# Shaping a nanobody against a HicB-like antitoxin domain

A phenylalanine sits on a strand in the middle of this site, with neighboring strands and a loop to one side and a helix to the other. It belongs to the target, a HicB-like antitoxin domain-containing protein from Gammaproteobacteria, and the binder is a nanobody. All structures and binding effects here are inferred by computation, not measured.

Target sequence: MRYPVALHTDDGKSFGVTVPDIPGCFSAGESEDEALDNAREAILGHLELLAEAGEEIPSALPISDHRHNPDLEGAIWGFVEVDVAPFLGKAEKINITVPSLVLRRIDRYVQSHPEEARSRSAFLTEAALERMHKSHPGDLGL

Starting nanobody: QVQLVESGGGLVQVGGSLRLSCVVSGSKFSLALVGWYRQAPGKRREMVADIYSLGYTKYAGSVKGRFTISRDNAKKTSYLQMNNVKPEDTGVYYCRLVYPFIYWGQGTQVTVSS

Structure prediction before any mutation:
Amino acid sequence: MRYPVALHTDDGKSFGVTVPDIPGCFSAGESEDEALDNAREAILGHLELLAEAGEEIPSALPISDHRHNPDLEGAIWGFVEVDVAPFLGKAEKINITVPSLVLRRIDRYVQSHPEEARSRSAFLTEAALERMHKSHPGDLGL
Amino acid sequence: QVQLVESGGGLVQVGGSLRLSCVVSGSKFSLALVGWYRQAPGKRREMVADIYSLGYTKYAGSVKGRFTISRDNAKKTSYLQMNNVKPEDTGVYYCRLVYPFIYWGQGTQVTVSS
Repeated sequence: MRYPVALHTDDGKSFGVTVPDIPGCFSAGESEDEALDNAREAILGHLELLAEAGEEIPSALPISDHRHNPDLEGAIWGFVEVDVAPFLGKAEKINITVPSLVLRRIDRYVQSHPEEARSRSAFLTEAALERMHKSHPGDLGL
Repeated sequence: QVQLVESGGGLVQVGGSLRLSCVVSGSKFSLALVGWYRQAPGKRREMVADIYSLGYTKYAGSVKGRFTISRDNAKKTSYLQMNNVKPEDTGVYYCRLVYPFIYWGQGTQVTVSS
């Protein structure tokens, strides 16, 4: 999942980082790269705590959804990508029906793109999360 | 106006204990990242401990198991409990807050004597 992050600096050297989709998730660094690396660690730590509490993983909203937040005024925007699969709960084995030609295409894709998806199950999980985010970003709060 | 005021520094014997306090004003303390940093003479400022709003904590390897960071959101205060102190713990201890900018306190001196 790719979380937008807001960087703030007073001196162009040290950066505070806010993860607006994860309340209370901040980090900092003495460069953009360090601040973003620390933000990744902070995100993973927060997601672990939320998962242990049985809480849902926050959806990543577009930067445009955060643009009106006065607390984020003057931000330099970036992204931090994290693998959220470990925080979605225990894996469950299920039986599903998939058209055989589609399944072959999935398996071929996974075999040729191991850096994007390690397995058929990982591919389907990531695709489902992406589809739900794209269709209804942050809608679960209604 | 965000302000950070450290207190509780001073002289402590090797193996002793000391508790530092950082009182924060002018921010939403309960959401902020709060940390303690230290600087020995001639050295760079280094992280000692961080505490996140959800209670996630990080420690420098050199203080893990000896120091404990905590926060009291009602008092807008962070604490650093320093136990079993060593000579290398000597330095100026700074409170740091992130929300969304980085803010520093003025520091409090800790001196560990044998």

Numbering runs sequentially along each chain, without an antibody scheme. The phenylalanine is target F26, initially touched by binder L33 from CDR1 and V98 and Y99 from CDR3. The rest of CDR3 reaches toward target H8 through G16, while CDR2 lies along the target helix from E41 to L50. Each design makes replacements in the binder and is compared with the template, the best sequence up to that point.

## 1. Position 33

The first replacement is L to S at position 33, where leucine rests against target F26 and S27. In the prediction, this appears to compromise binding, so the template stays. Serine still touches target F26 and hydrogen-bonds to its backbone, and binder Y52 also reaches that residue. Contact with target S27 goes, however, and the new bond probably cannot repay the lost hydrophobic surface.

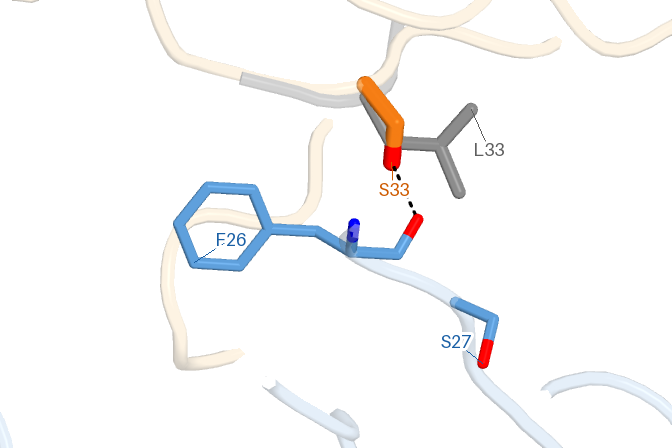
L to S at position 33 beside target F26 and S27, with the old side chain gray, the new one orange and target residues blue. The close-ups each come from a single predicted structure, whose polar contacts are dashed; a bond that most other predictions lack is treated as absent in the text.

## 2. Positions 99 and 100

CDR3 takes Y to T at position 99 and P to L at position 100, whose original residues touch target F26 and H8, respectively. The pair is predicted to leave complex formation about the same and is not kept. Leucine holds the target H8 contact, while threonine only grazes target V17, T18 and F26. Binder V98 shifts from target F26 to A28, and binder L31 and S53 engage target G24, so gains may offset losses.

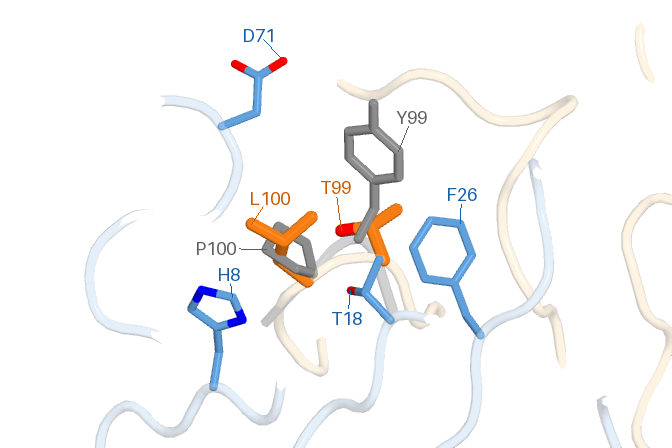
Y to T at position 99 and P to L at position 100, with target H8, T18, F26 and D71.

## 3. Position 31

Next comes L to E at position 31, a CDR1 residue that only brushes target G24 and F26. The computed outcome for binding is an improvement, and this becomes the template. Glutamate makes equally faint contact, and binder K58 stops packing against target E41, so the contacts do not explain the gain. A charged group may simply suit a position so little buried by the target.

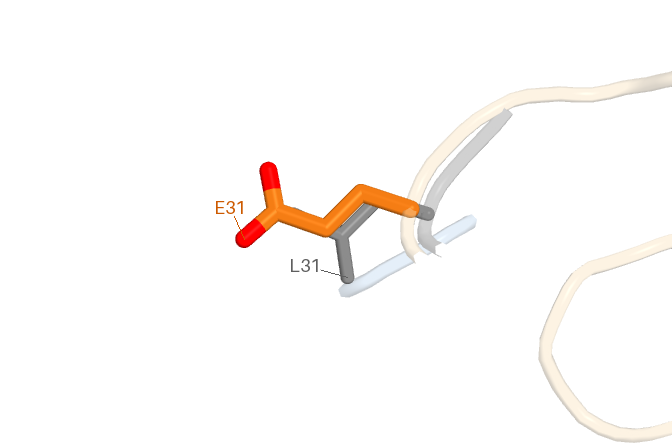
L to E at position 31, with no target residue near enough to be drawn.

## 4. Position 98

With V to A at position 98, we shorten a CDR3 side chain that leans on target F26. The predicted binding call is a large loss, and valine stays. Alanine scarcely reaches the ring, and renewed packing of binder K58 on target E41 does not compensate. Removing just two methyl groups probably leaves a gap in the middle of the interface.

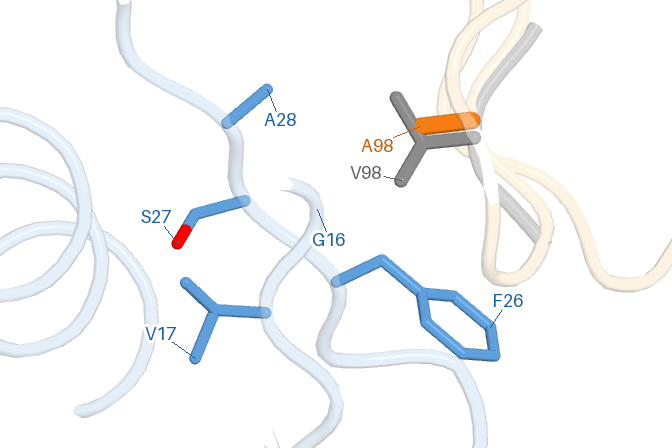
V to A at position 98, with target G16, V17, F26, S27 and A28.

## 5. Positions 33 and 99

This design pairs L to I at position 33 with Y to F at position 99. The leucine contacts target F26 and S27; the tyrosine contacts target F26 and hydrogen-bonds to target D71. Computed against the template, the result is strongly negative for binding, and both are dropped. No reliable binding arrangement emerges. Isoleucine branches closer to the backbone and phenylalanine lacks the bonding hydroxyl, but we cannot say which matters.

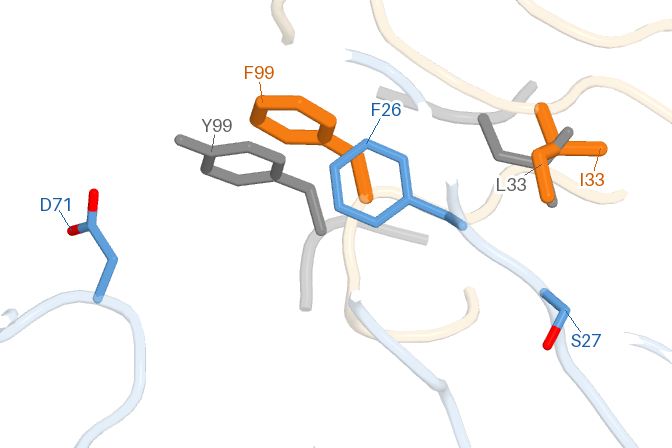
L to I at position 33 and Y to F at position 99, with target F26, S27 and D71.

## 6. Position 33

Here L to Y at position 33 alone replaces the leucine lying against target F26 and S27. By the calculation, it appears to compromise binding severely, leaving the template unchanged. The model cannot place the nanobody with confidence, so there are no new contacts to read. A rigid ring may fit poorly in the space leucine occupies.

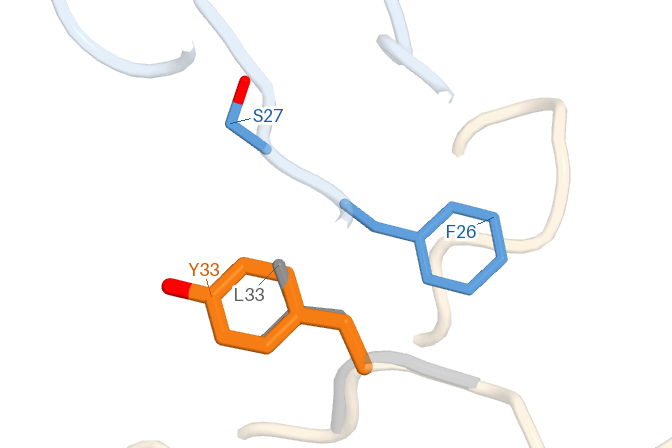
L to Y at position 33, with target F26 and S27.

## 7. Positions 52 and 102

The replacements are Y to W at position 52, which contacts target A42 and H46, and I to Y at position 102, which contacts target S14, F15, G16 and A28. The model suggests they disfavor complex formation, and neither is kept. Tryptophan retains the helix contacts and hydrogen-bonds to the target F26 backbone, while tyrosine bonds to the backbone of target D10 and S14 but leaves G16 and A28. Binder K28 loses its salt bridge to target D71, and binder P100 moves from target H8 to T18 and D71. The added bulk may displace CDR3 at a cost exceeding the new bonds.

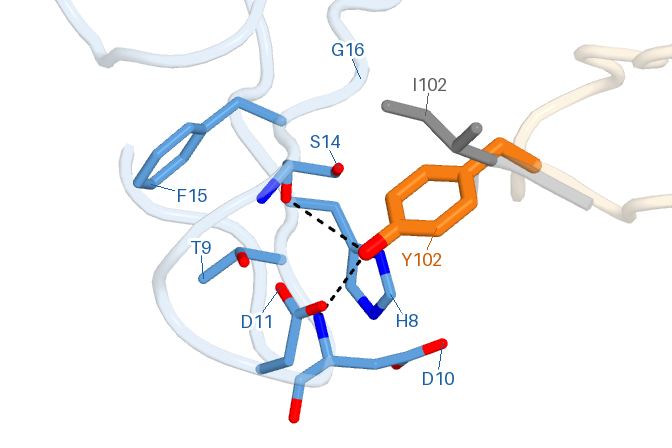
I to Y at position 102, with target H8, T9, D10, S14, F15 and G16.

## 8. Positions 53 and 101

We now make S to A at position 53, which skims target P23 and G24, and F to G at position 101, which covers target H8, T9 and D10. The predicted outcome for binding is a decline, so the template stands. Alanine settles against target G24, but glycine makes no lasting contact. The binder K28 salt bridge and the binder I102 contact with target A28 also disappear. Losing the ring is a plausible cause, though it is not tested alone.

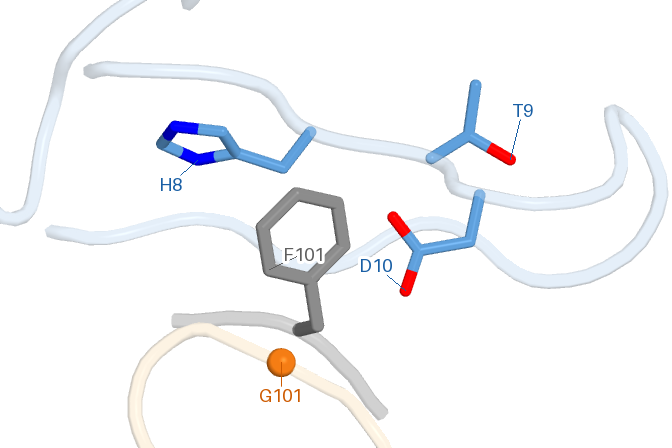
F to G at position 101, with target H8, T9 and D10.

## 9. Position 54

In CDR2, L to M at position 54 alters a residue resting on target H46. The computed binding call is essentially no change, and leucine stays. Methionine reaches target L49 and L50 as well as H46. Its wider reach may be offset by the cost of ordering a more flexible side chain.

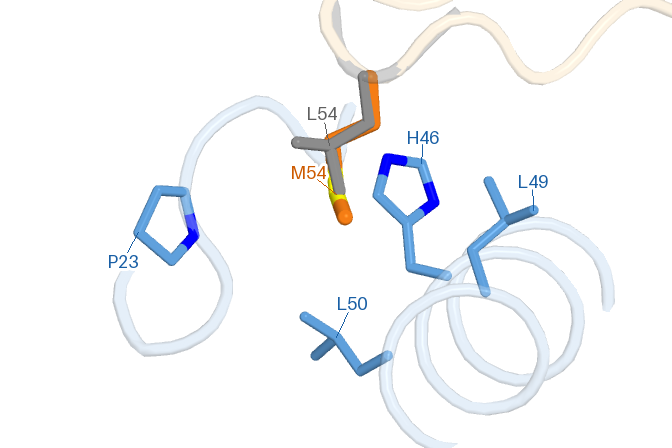
L to M at position 54, with target P23, H46, L49 and L50.

## 10. Positions 52 and 56

Two helix-facing tyrosines change: Y to A at position 52, which touches target A42 and H46, and Y to W at position 56, which touches target G45 and L49. Against the template, the computed result is positive for binding, and both are carried forward. Alanine keeps only glancing contact, while tryptophan spreads across target E41, A42, G45 and H46. Having no side chain, target G45 lets a broad ring lie close to the helix. The alanine may make room, though this design cannot separate the two effects.

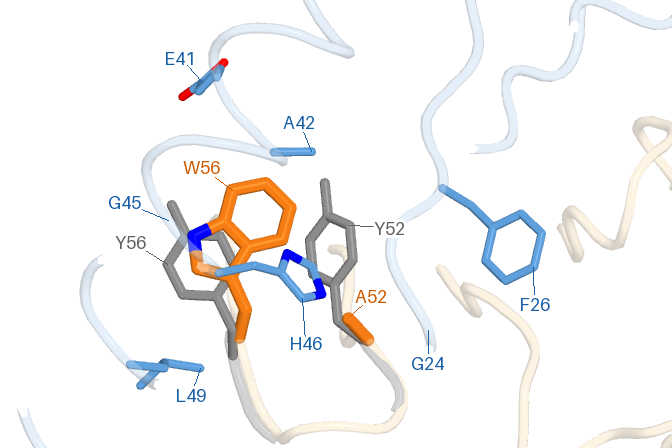
Y to A at position 52 and Y to W at position 56, with target E41, A42, G45, H46 and L49.

## 11. Positions 55 and 102

This design combines G to T at position 55, barely within reach of target L49, with I to T at position 102, seated on target S14, F15, G16 and A28. In the model, the pair appears to weaken binding and is set aside. Binder T55 finds no consistent partner, and binder T102 trades its packing for a hydrogen bond to target S14. New contacts elsewhere, including a salt bridge from binder R45 to target E30, do not make up the difference. Lost hydrophobic contact or a strained CDR2 turn could be responsible.

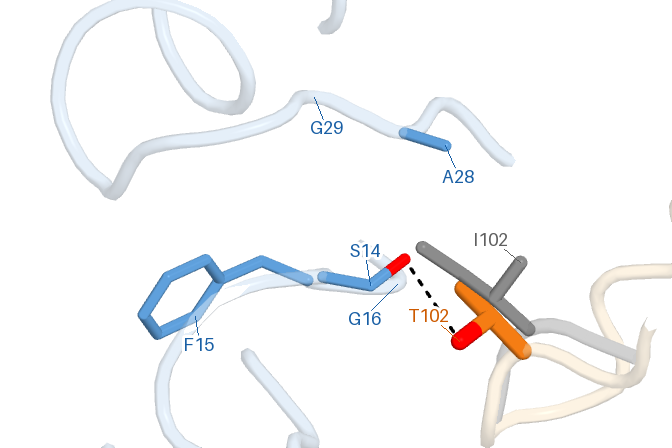
I to T at position 102, with target S14, F15, G16 and A28.

## 12. Positions 100 and 101

The next replacements are P to G at position 100, which contacts target H8, and F to Y at position 101, which contacts target H8, T9 and D10. They are predicted to favor complex formation, and both enter the template. Tyrosine preserves the ring's contacts, glycine lightly skirts the target strands, and binder Y99 now packs against target D71. A freer backbone may let CDR3 settle, and a hydroxyl may suit this polar edge, but neither effect is isolated.

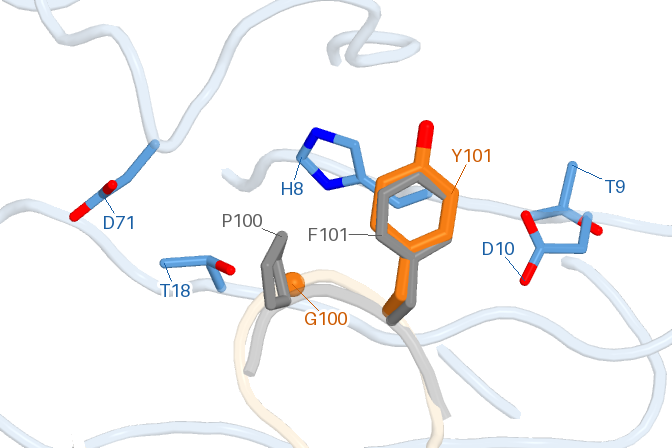
P to G at position 100 and F to Y at position 101, with target H8, T9, D10, T18 and D71.

## 13. Positions 98 and 100

Staying in CDR3, we make V to H at position 98, against target F26, and G to S at position 100, which grazes target H8, G16, V17, T18 and F26. The modelled outcome for binding is a steep decline, and the template is retained. Both new residues hydrogen-bond to target H8, and the histidine also bonds to the target S27 backbone. Yet binder Y99 loses target D71, and binder Y101 loses target H8. Crowding polar groups into this space probably pushes their neighbors out of place.

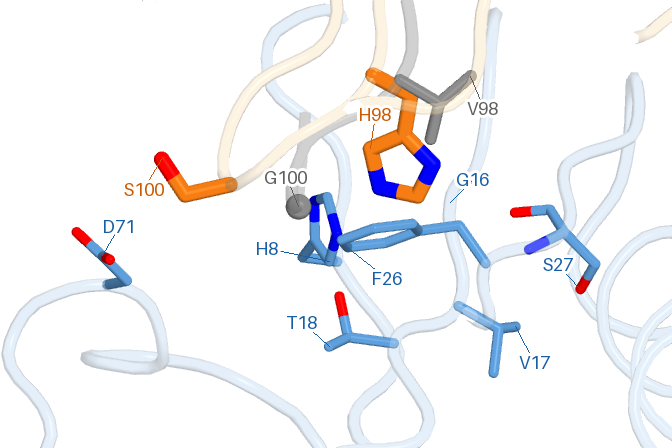
V to H at position 98 and G to S at position 100, with target H8, G16, V17, F26, S27 and D71.

## 14. Positions 33 and 58

Here L to S at position 33, against target F26, returns alongside K to T at position 58, where lysine forms a salt bridge with target E41. The predicted binding call is a large loss, and neither is adopted. Serine hardly touches the ring, threonine has no stable contact, and binder W56 loses target H46. Serine was already unfavorable in design 1, and removing the charge pair plausibly adds to the damage.

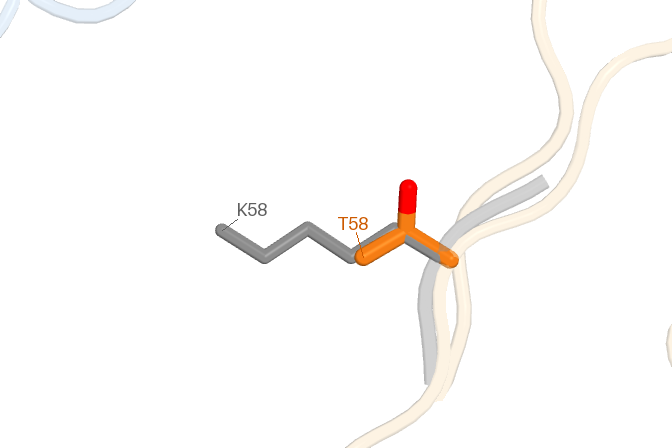
K to T at position 58, with the old binder overlaid on the new pose and no target residue near enough to be drawn.

## 15. Position 56

W to Y at position 56 restores the starting residue where tryptophan spans target E41, A42, G45 and H46. Compared with the template, the computed effect is negative for binding, so tryptophan stays. Tyrosine packs only against target G45. This isolates the value of the larger ring, at least with alanine at binder position 52, and suggests that coverage of the helix is the reason.

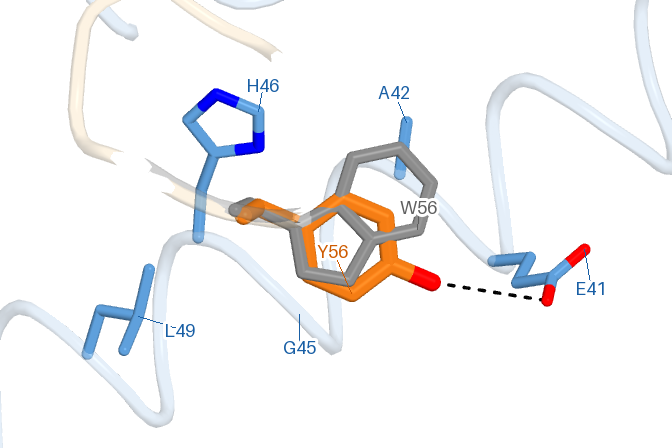
W to Y at position 56, with target E41, A42, G45, H46 and L49.

## 16. Positions 33 and 54

This design joins L to D at position 33, on target F26, with L to M at position 54, on target H46. According to the prediction, the pair appears to compromise binding badly, and both leucines remain. No dependable model of the complex results. Methionine was neutral on an earlier template, so suspicion falls on aspartate, whose charge would be costly to bury beside a phenyl ring.

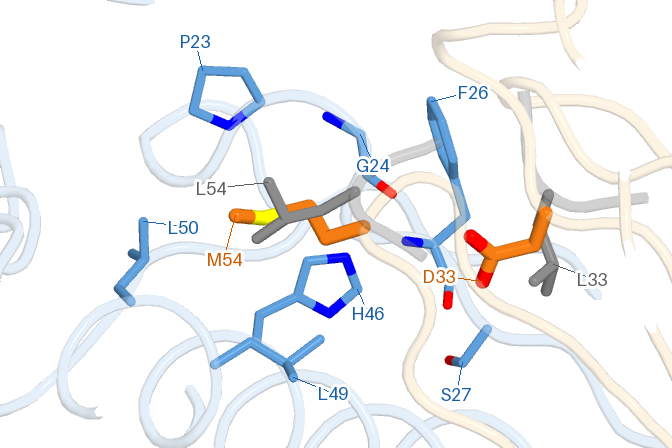
L to D at position 33 and L to M at position 54, with target F26, S27, H46, L49 and L50.

## 17. Positions 33 and 99

The replacements are L to W at position 33 and Y to H at position 99; both old residues touch target F26, and the tyrosine also packs against and hydrogen-bonds to target D71. The pair is predicted to disfavor complex formation strongly and is not kept. Both new rings touch target F26, tryptophan reaches target A42, and binder S53 engages target G24, but histidine misses target D71. Crowding, the lost bond or both may be responsible.

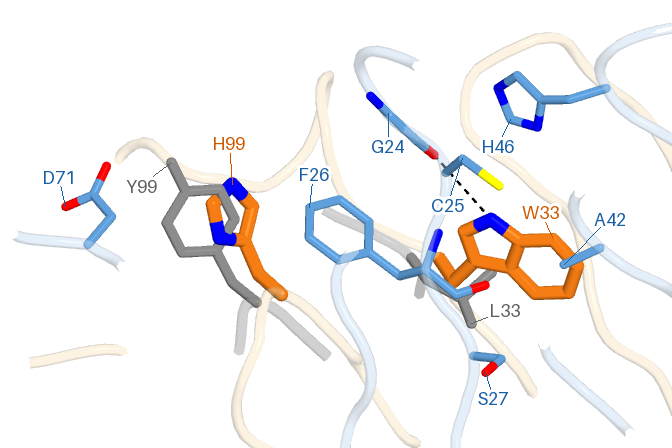
L to W at position 33 and Y to H at position 99, with target F26, A42, H46 and D71.

## What this target wants

The best overall is design 12, with a confidently modelled interface and predicted binding far better than the start. It carries L to E at position 31, Y to A at 52, Y to W at 56, P to G at 100 and F to Y at 101.

Final nanobody: QVQLVESGGGLVQVGGSLRLSCVVSGSKFSEALVGWYRQAPGKRREMVADIASLGWTKYAGSVKGRFTISRDNAKKTSYLQMNNVKPEDTGVYYCRLVYGYIYWGQGTQVTVSS

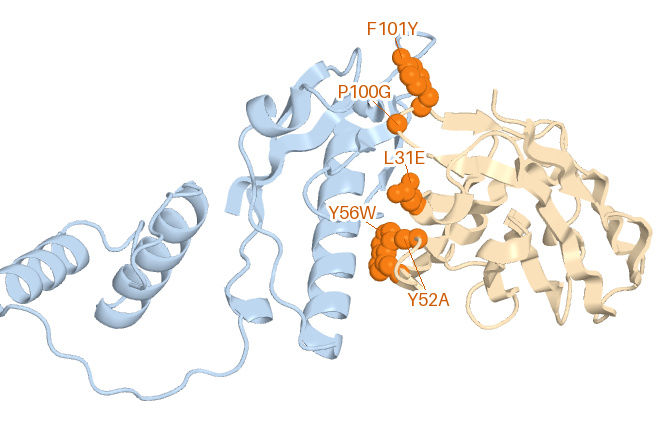
The final complex, with the target pale blue, the binder pale orange and side chains that differ from the start as orange spheres.

The predictions favor medium-sized aliphatic side chains against target F26, supplied by binder L33 and V98. Every design that alters either fares worse. Binder Y99 links target F26 to D71, which also pairs with binder K28, although design 2 shows that the tyrosine can be lost in one combination without a net cost.

Along the target helix, they favor a broad ring at binder position 56, accompanied here by alanine at 52, with leucine or methionine at 54 and lysine at 58 facing target E41. At the other edge, they favor glycine at binder position 100 with an aromatic residue at 101 over target H8 to D10, and isoleucine at 102. Glutamate suits peripheral binder position 31.

The changes to avoid, on these predictions, are shrinking, enlarging or charging binder positions 33 and 98, and giving up snug hydrophobic packing for extra hydrogen bonds.